# Designing a minibinder against a TonB C-terminal domain-containing protein

The target is a TonB C-terminal domain-containing protein from Phyllobacterium, possibly a single domain of it. Its site spans helices, strands and loops, mixing nonpolar and aromatic side chains with charged ones.

Target sequence: MIALILLYPASAGAGERACGSREPIATIYEIGPALYSCWKPPPGTENLEITLRFALRRDGSMIGNPRASYAKLGQDMPLKRAFVASVLEALYQNLPLPITDDFGGAIAGRPITLLFSTDDSSTAMDTSL

We begin with this 63-residue minibinder: MKYHYNRFQLGDIVIYYKQDVETGKVYLLAEKLIPVKIENISNDSVVDFDELVKEVKKRILGE

Here is the predicted structure of the unmutated complex.
């Protein structure tokens, strides 16, 4: 009787990835969770956002450095600096991303755009794309 | 309960997420197919961005 083999944890999906996990990433749905799971924006960073643009090698390492393609950072210089640093920390903590070879081949060199936002309104789902 | 709303894009594919502020747990909200061009990037609005990149790389990667 092998009934125990049929029991799978419900938490294996893309929405439950732990910060720093080395579980393979095989789909575009898993990149965001891998990077956002490590992101801890500083206290007091309300309604701030930055968009990073970067590309990955086949092995999940970054090609060069990221660029900021859009930012809304307010006027508090120490706070905005801490906000941007927290975003970059979330990015670099997970590089190289543990992407599978086939997935890496499909995305290598392709530009990725990733929004980091502390806007807590559902209307932040921006139609400007 | 408080969420941050975030977005990933690769080519014509856009994926929307929300992240629980307290637990850090990330949920998929939606996927769209949009014919969006990659815009030119400017760092002019982000003070010391390249310096911050260097600082973070040194701390995290040991460079």
């Amino acid at each position: 009787m092998i009934a125990l083999i049929l029991l799978y944890p419900a938490s294996a999906g893309a929405g439950e990835r732990a910060c720093g996990s080395r579980e393979p990433i095989a789909t575009i749905y898993e990149i965001g969770p891998a990077l956002y799971s490590c992101w801890k924006p500083p206290p007091g960073t309300e309604n701030l956002e930055i968009t990073l643009r970067f590309a990955l090698r086949r092995d999940g390492s970054m090609i060069g450095n990221p660029r900021a393609s859009y930012a809304k950072l307010g006027q508090d210089m120490p706070l905005k600096r801490a906000f941007v640093a927290s975003v970059l920390e979330a990015l670099y903590q997970n590089l190289p991303l543990p992407i599978t070879d086939d997935f890496g081949g499909a995305i290598a060199g392709r530009p990725i755009t990733l929004l980091f936002s502390t806007d807590d309104s559902s209307t932040a789902m921006d139609t400007s794309l | 309960m408080k969420y941050h709303y975030n977005r990933f894009q690769l080519g014509d594919i856009v994926i929307y997420y929300k992240q629980d502020v307290e637990t850090g747990k990330v949920y998929l909200l939606a996927e769209k197919l949009i014919p969006v061009k990659i815009e030119n990037i400017s760092n002019d609005s982000v003070v010391d961005f390249d310096e911050l990149v260097k600082e973070v790389k040194k701390r995290i990667l040991g460079e």

Every structure and outcome here comes from computation, with no affinity measured. Each step mutates the best design so far, called the parent, and is judged against it.

1. What happens to affinity with F to Y at position 8, K to M at 25, V to T at 26 and I to V at 41? The binder's F8 rests on the target's I28, I31, I112 and L114, K25 pairs with target E16, V26 meets target P33 and Y36, and I41 grazes target S69. Predicted affinity falls, and no reliable bound arrangement emerges. A hydroxyl may be unwelcome in the nonpolar surroundings of F8, but we cannot blame any one mutation.

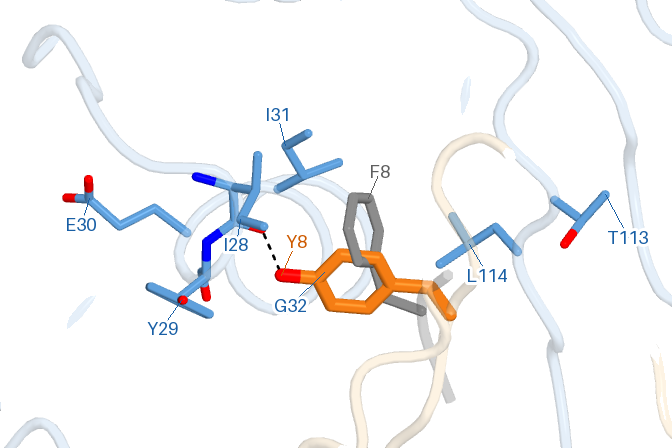
F to Y at position 8 near target I28, I31 and L114, with the old side chain gray, the new one orange and target residues blue. Each close-up shows one of several predicted models, with close polar atoms joined by dashes; the text follows the consensus of the predictions, so the two can differ.

2. Would L to P at position 33, a loop residue with no lasting target contact, hurt how this binder sticks? No, the prediction shows no real effect. Proline also stays off the target, and the loop seems to tolerate its rigidity. We keep the parent.

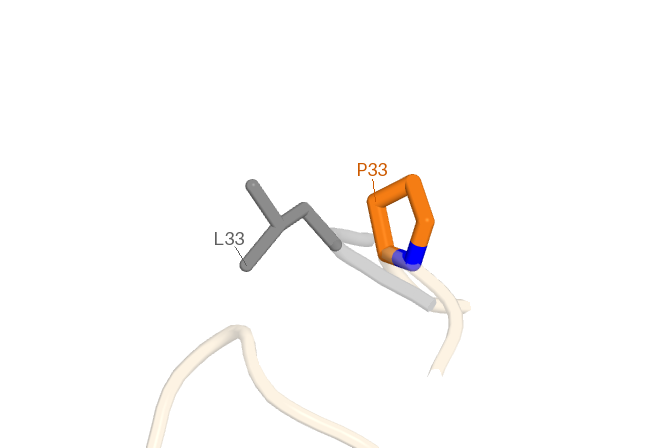
L to P at position 33, with no target residue close enough to draw.

3. Before we order K to R at position 37, another loop residue without a stable contact, does it hurt binding? No, it is computed to be essentially neutral. The arginine lies near the like-charged target R53, while binder N40 picks up target Y70, so small effects may cancel. The parent stays.

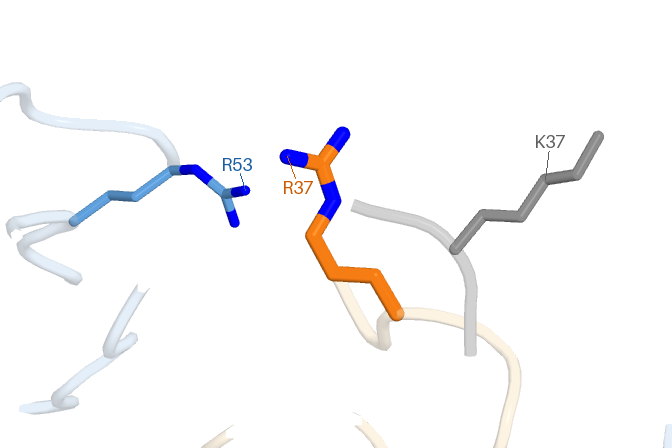
K to R at position 37 near target R53, with the old binder laid onto the new pose.

4. Binder D50 sits in the helix without engaging the target. What does D to I at position 50 do to affinity? Predicted affinity holds steady. Isoleucine finds no partner either, so its nonpolar surface probably goes unused, and we leave it behind.

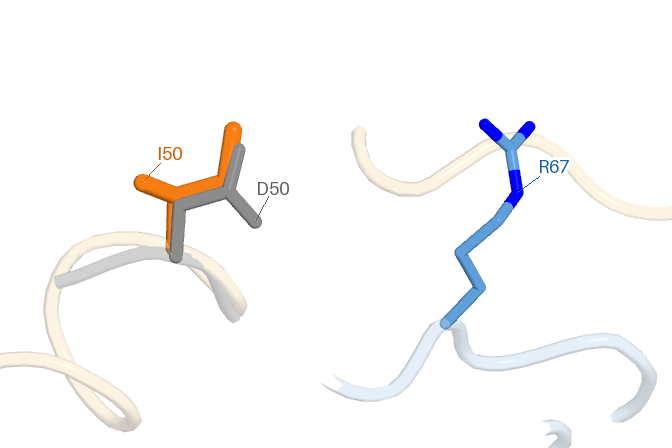
D to I at position 50 near target R67.

5. Binder R7, in the first strand, lies against target L115 and hydrogen-bonds through its backbone to target L115 and Y36. Would R to E at position 7 hurt? Yes, it is predicted to hurt. The complex cannot be placed with confidence, so we can only suspect that this part of the target disfavors the reversed charge.

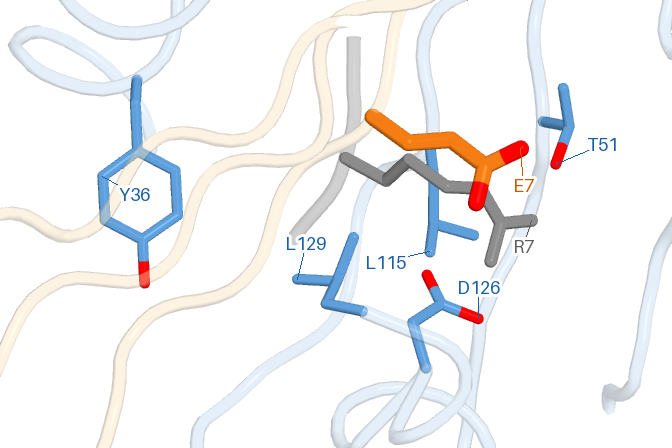
R to E at position 7 near target Y36, L115 and D126.

6. Suppose we order H to S at position 4, where histidine touches target S117 and T118. Does binding suffer? No, the expected effect is neutral. Serine meets target W39, and binder Y5 gains a backbone hydrogen bond with target S117. The strand appears to trade comparable contacts, and the parent stands.

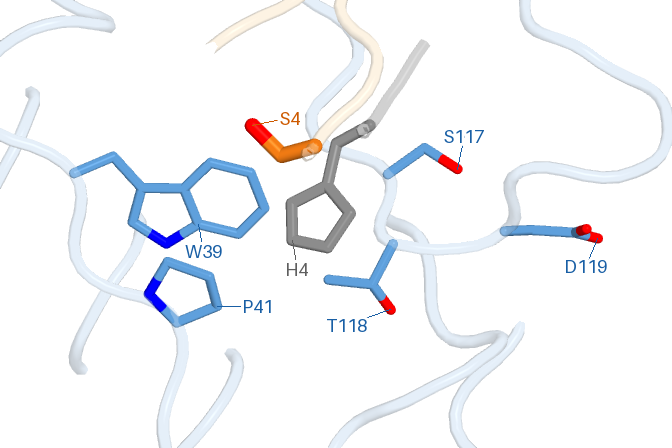
H to S at position 4 near target W39, S117 and T118.

7. Binder Q19, in the second strand, leans on target Y36 and hydrogen-bonds to its backbone. What happens with Q to R at position 19? Predicted affinity rises. Arginine lies against target W39 and hydrogen-bonds to that residue's backbone. Its long reach and donor groups probably suit an aromatic ring beside an available carbonyl. This becomes the parent.

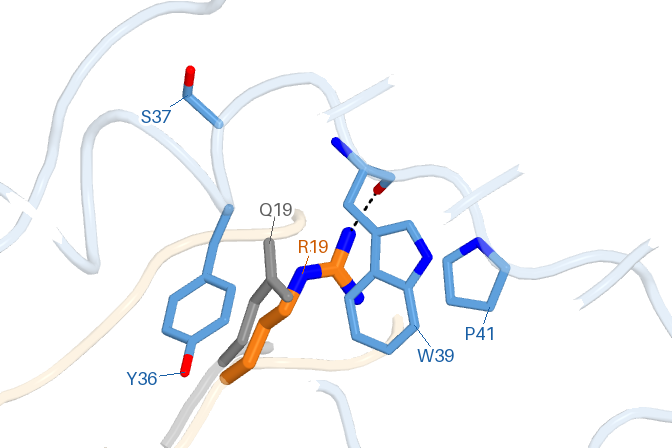
Q to R at position 19 near target Y36 and W39.

8. Would R to S at position 7 weaken the hold, given arginine's contacts with target Y36 and L115? Yes, weaker binding is predicted. Serine keeps those contacts, so they do not explain the loss, although binder F8 slips off target I28. Since glutamate also fares worse, arginine's positive charge or length may matter.

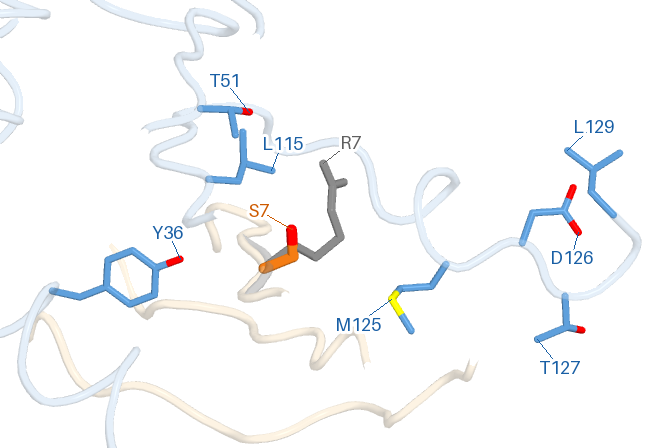
R to S at position 7 near target Y36, L115 and D126.

9. Before R to F at position 19 goes on the order sheet, does replacing the arginine that holds target W39 hurt? Yes, modelled binding suffers. Phenylalanine settles against target Y36, and the binder's first strand loses hydrogen bonds to target Y36 and D119. The likely trouble is that this ring, unlike arginine or glutamine, cannot hydrogen-bond to the target backbone.

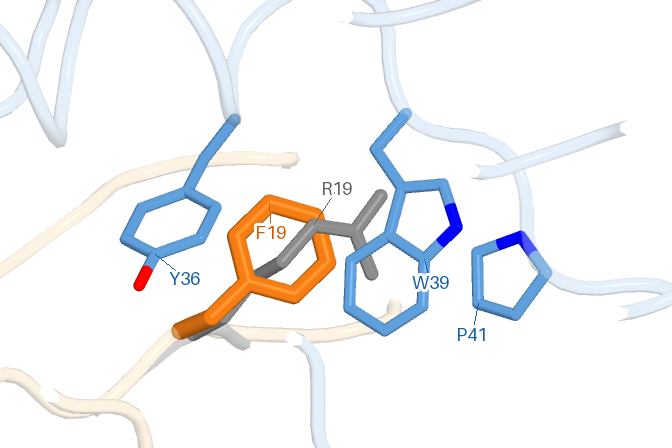
R to F at position 19 near target Y36 and W39.

10. Binder N6 touches target Y36 and S117 and hydrogen-bonds to the latter's backbone. How does affinity respond to N to G at position 6? It is predicted to rise. Glycine only brushes target Y36 and L115, and nearby contacts disappear, so the contacts do not account for the gain. Perhaps shielding asparagine's polar amide from water costs more than its hydrogen bond repays. We carry G6 forward with R19.

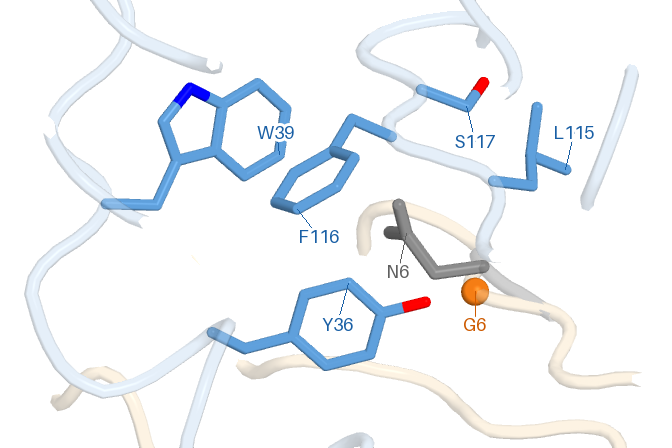
N to G at position 6 near target Y36, L115 and S117.

11. Would K to E at position 25 hurt, now that this third-strand lysine rests on target G15? Yes, it is expected to hurt. Glutamate hardly reaches target E16, and binder V26 and Y17 lose their hydrogen bonds to the backbones of target G15 and Y29. Repulsion between the glutamates is a plausible cause.

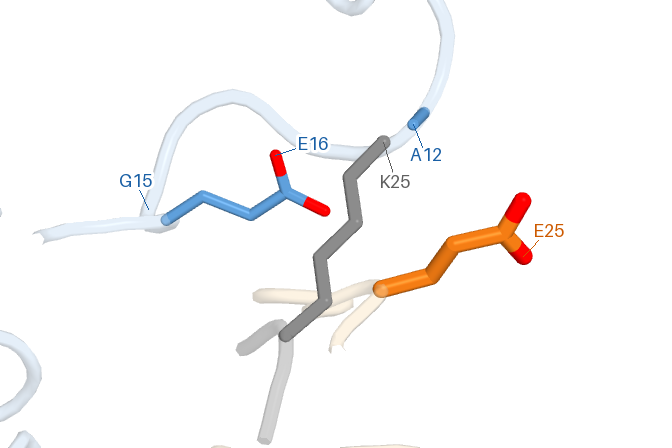
K to E at position 25 near target G15 and E16.

12. If we order L to P at position 33 on this newer parent, where leucine still has no regular partner, does binding suffer? No, it is predicted to be about neutral. Proline again makes no lasting contact. Binder R19 regains its packing against target W39, apparently to little effect, and we retain the parent.

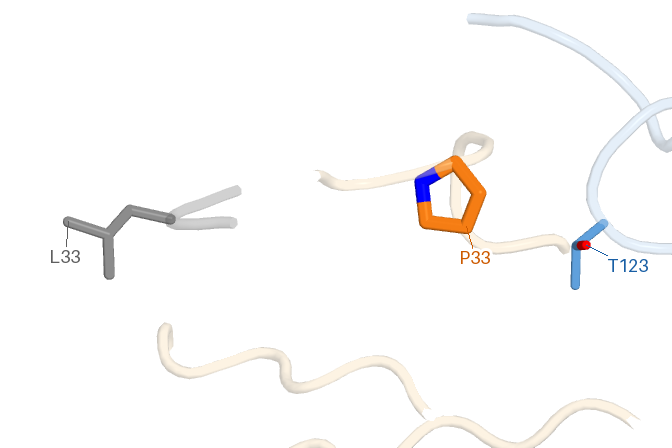
L to P at position 33 near target T123, with the old binder laid onto the new pose.

13. What happens to affinity with I to E at position 13, a second-strand residue touching target I28? Computed affinity holds steady. Glutamate still touches I28, perhaps using its carbon stem while its charge faces water. The parent is unchanged.

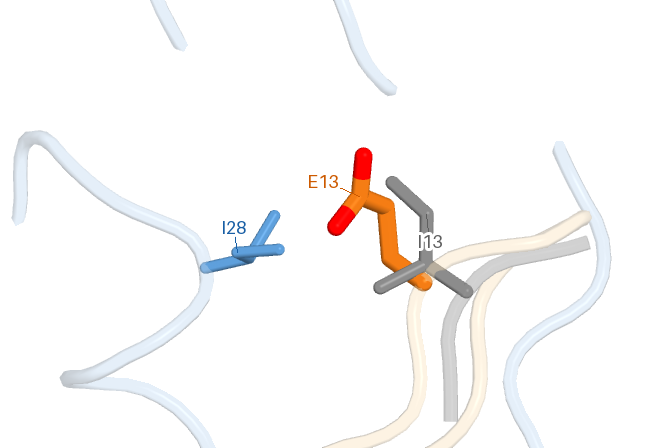
I to E at position 13 beside target I28.

14. Would Y to R at position 5, L to R at 29, S to I at 42 and I to T at 60 hurt together? Binder Y5 contacts target M125, I60 meets target Y92 and Q93, and the others have no consistent partner. Yes, they are predicted to hurt. Binder R5 forms salt bridges with target D120 and D126, R29 reaches target L129, I42 stays free and T60 keeps isoleucine's partners, but hydrogen bonds to target G15 and Y29 vanish. Those losses, or a more polar residue at 60, may outweigh the salt bridges, though no mutation is isolated.

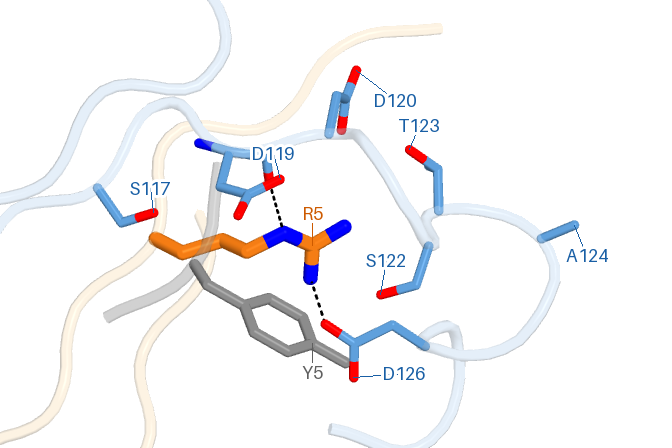
Y to R at position 5 near target S117, D119, D120 and D126.

15. Before we order M to Q at position 1, K to N at 32, L to P at 33 and K to R at 37, all at loop positions lacking stable target contacts, does the set hurt? No, it actually helps predicted binding. The new residues make no lasting contacts either, but binder R19, E39 and D44 gain packing against target W39, Y70 and L73, respectively. The loops may settle differently, though no single mutation earns the credit. All four enter the parent.

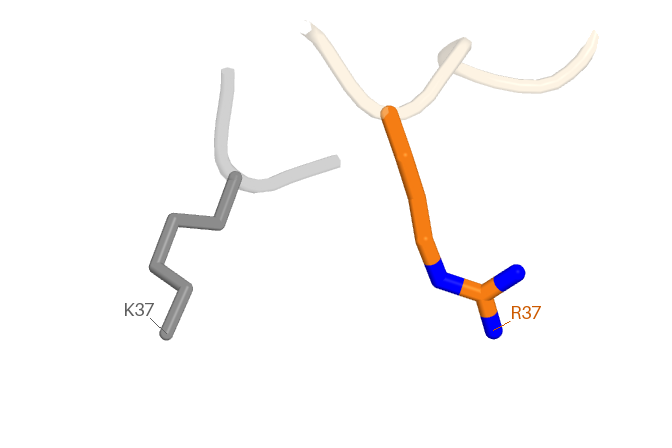
K to R at position 37, with the old binder laid onto the new pose and no target residue close enough to draw.

16. What happens with G to L at position 6, I to L at 15, P to H at 33 and V to I at 46? Binder G6 skims target Y36 and L115, I15 lies on target I28 and Y29, and the others lack regular contacts. Predicted affinity holds steady. Binder L6 fits against target Y36, W39 and F116, L15 keeps the same partners, H33 stays free and I46 reaches target A71. Position 6 thus seems to have room for a nonpolar side chain, although the other mutations could mask a cost. We keep the parent.

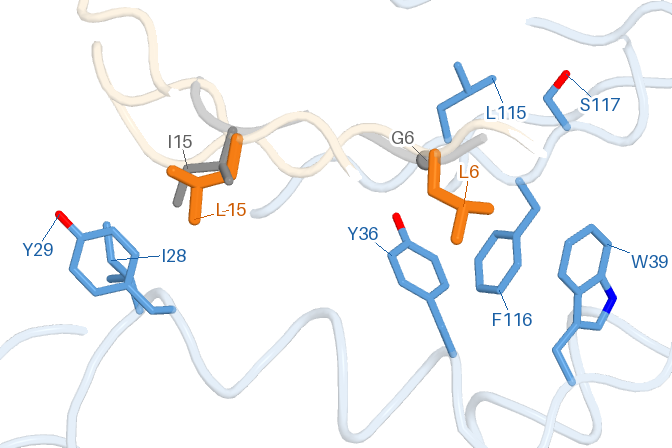
G to L at position 6 and I to L at position 15 near target I28, Y29, Y36, W39 and F116.

17. Would I to V at position 41, a loop residue just grazing target Y70, hurt how the binder sticks? No, no real effect is expected. Valine makes the same glancing contact, so the extra carbon probably contributes little. The parent stays.

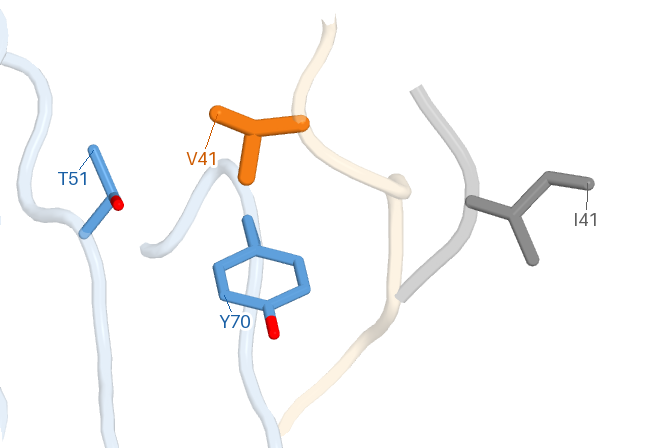
I to V at position 41 near target T51 and Y70, with the old binder laid onto the new pose.

The best design comes from step 15 and carries Q1, G6, R19, N32, P33 and R37. It is predicted to bind far better than the start, with a confidently modelled interface.

Final sequence: QKYHYGRFQLGDIVIYYKRDVETGKVYLLAENPIPVRIENISNDSVVDFDELVKEVKKRILGE

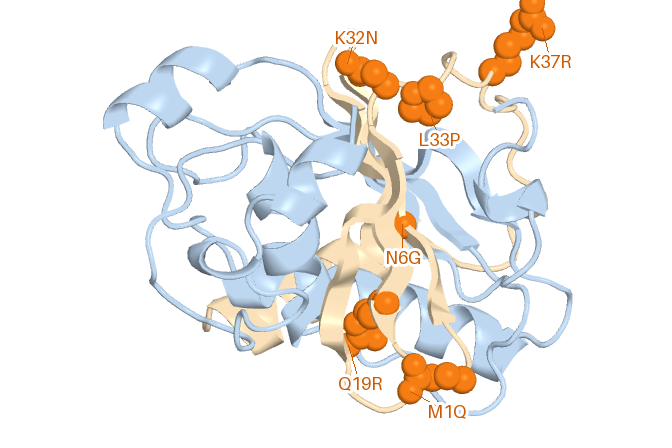
The final complex, with the target pale blue, the binder pale orange and side chains that differ from the start as orange spheres.

So what does this target want? The predictions favor a first strand whose positions 5, 7 and 9 pair with the backbone of target S117, L115 and T113. Binder F8, L10 and I15 cover the nonpolar surface around target I28 and I112, while Y17 and V26 meet target P33 and Y36. On the binder's helix, F49, L52, V53, V56 and I60 supply nonpolar bulk against the target face bearing V84, L88 and Y92, and binder E55 and R59 pair with target R81 and E89. These roles rest on the modelled structure, since most of these side chains are never varied alone.

The steps themselves favor arginine at 7, a long hydrogen-bond donor such as arginine at 19, and glycine over asparagine at 6, where leucine may also serve. They disfavor glutamate at 7 or 25, serine at 7 and phenylalanine at 19. Positions 4, 13, 41 and 50 tolerate the mutations tried, and loop mutations can help as a group without touching the target. Added contacts, even salt bridges, do not guarantee better predicted binding.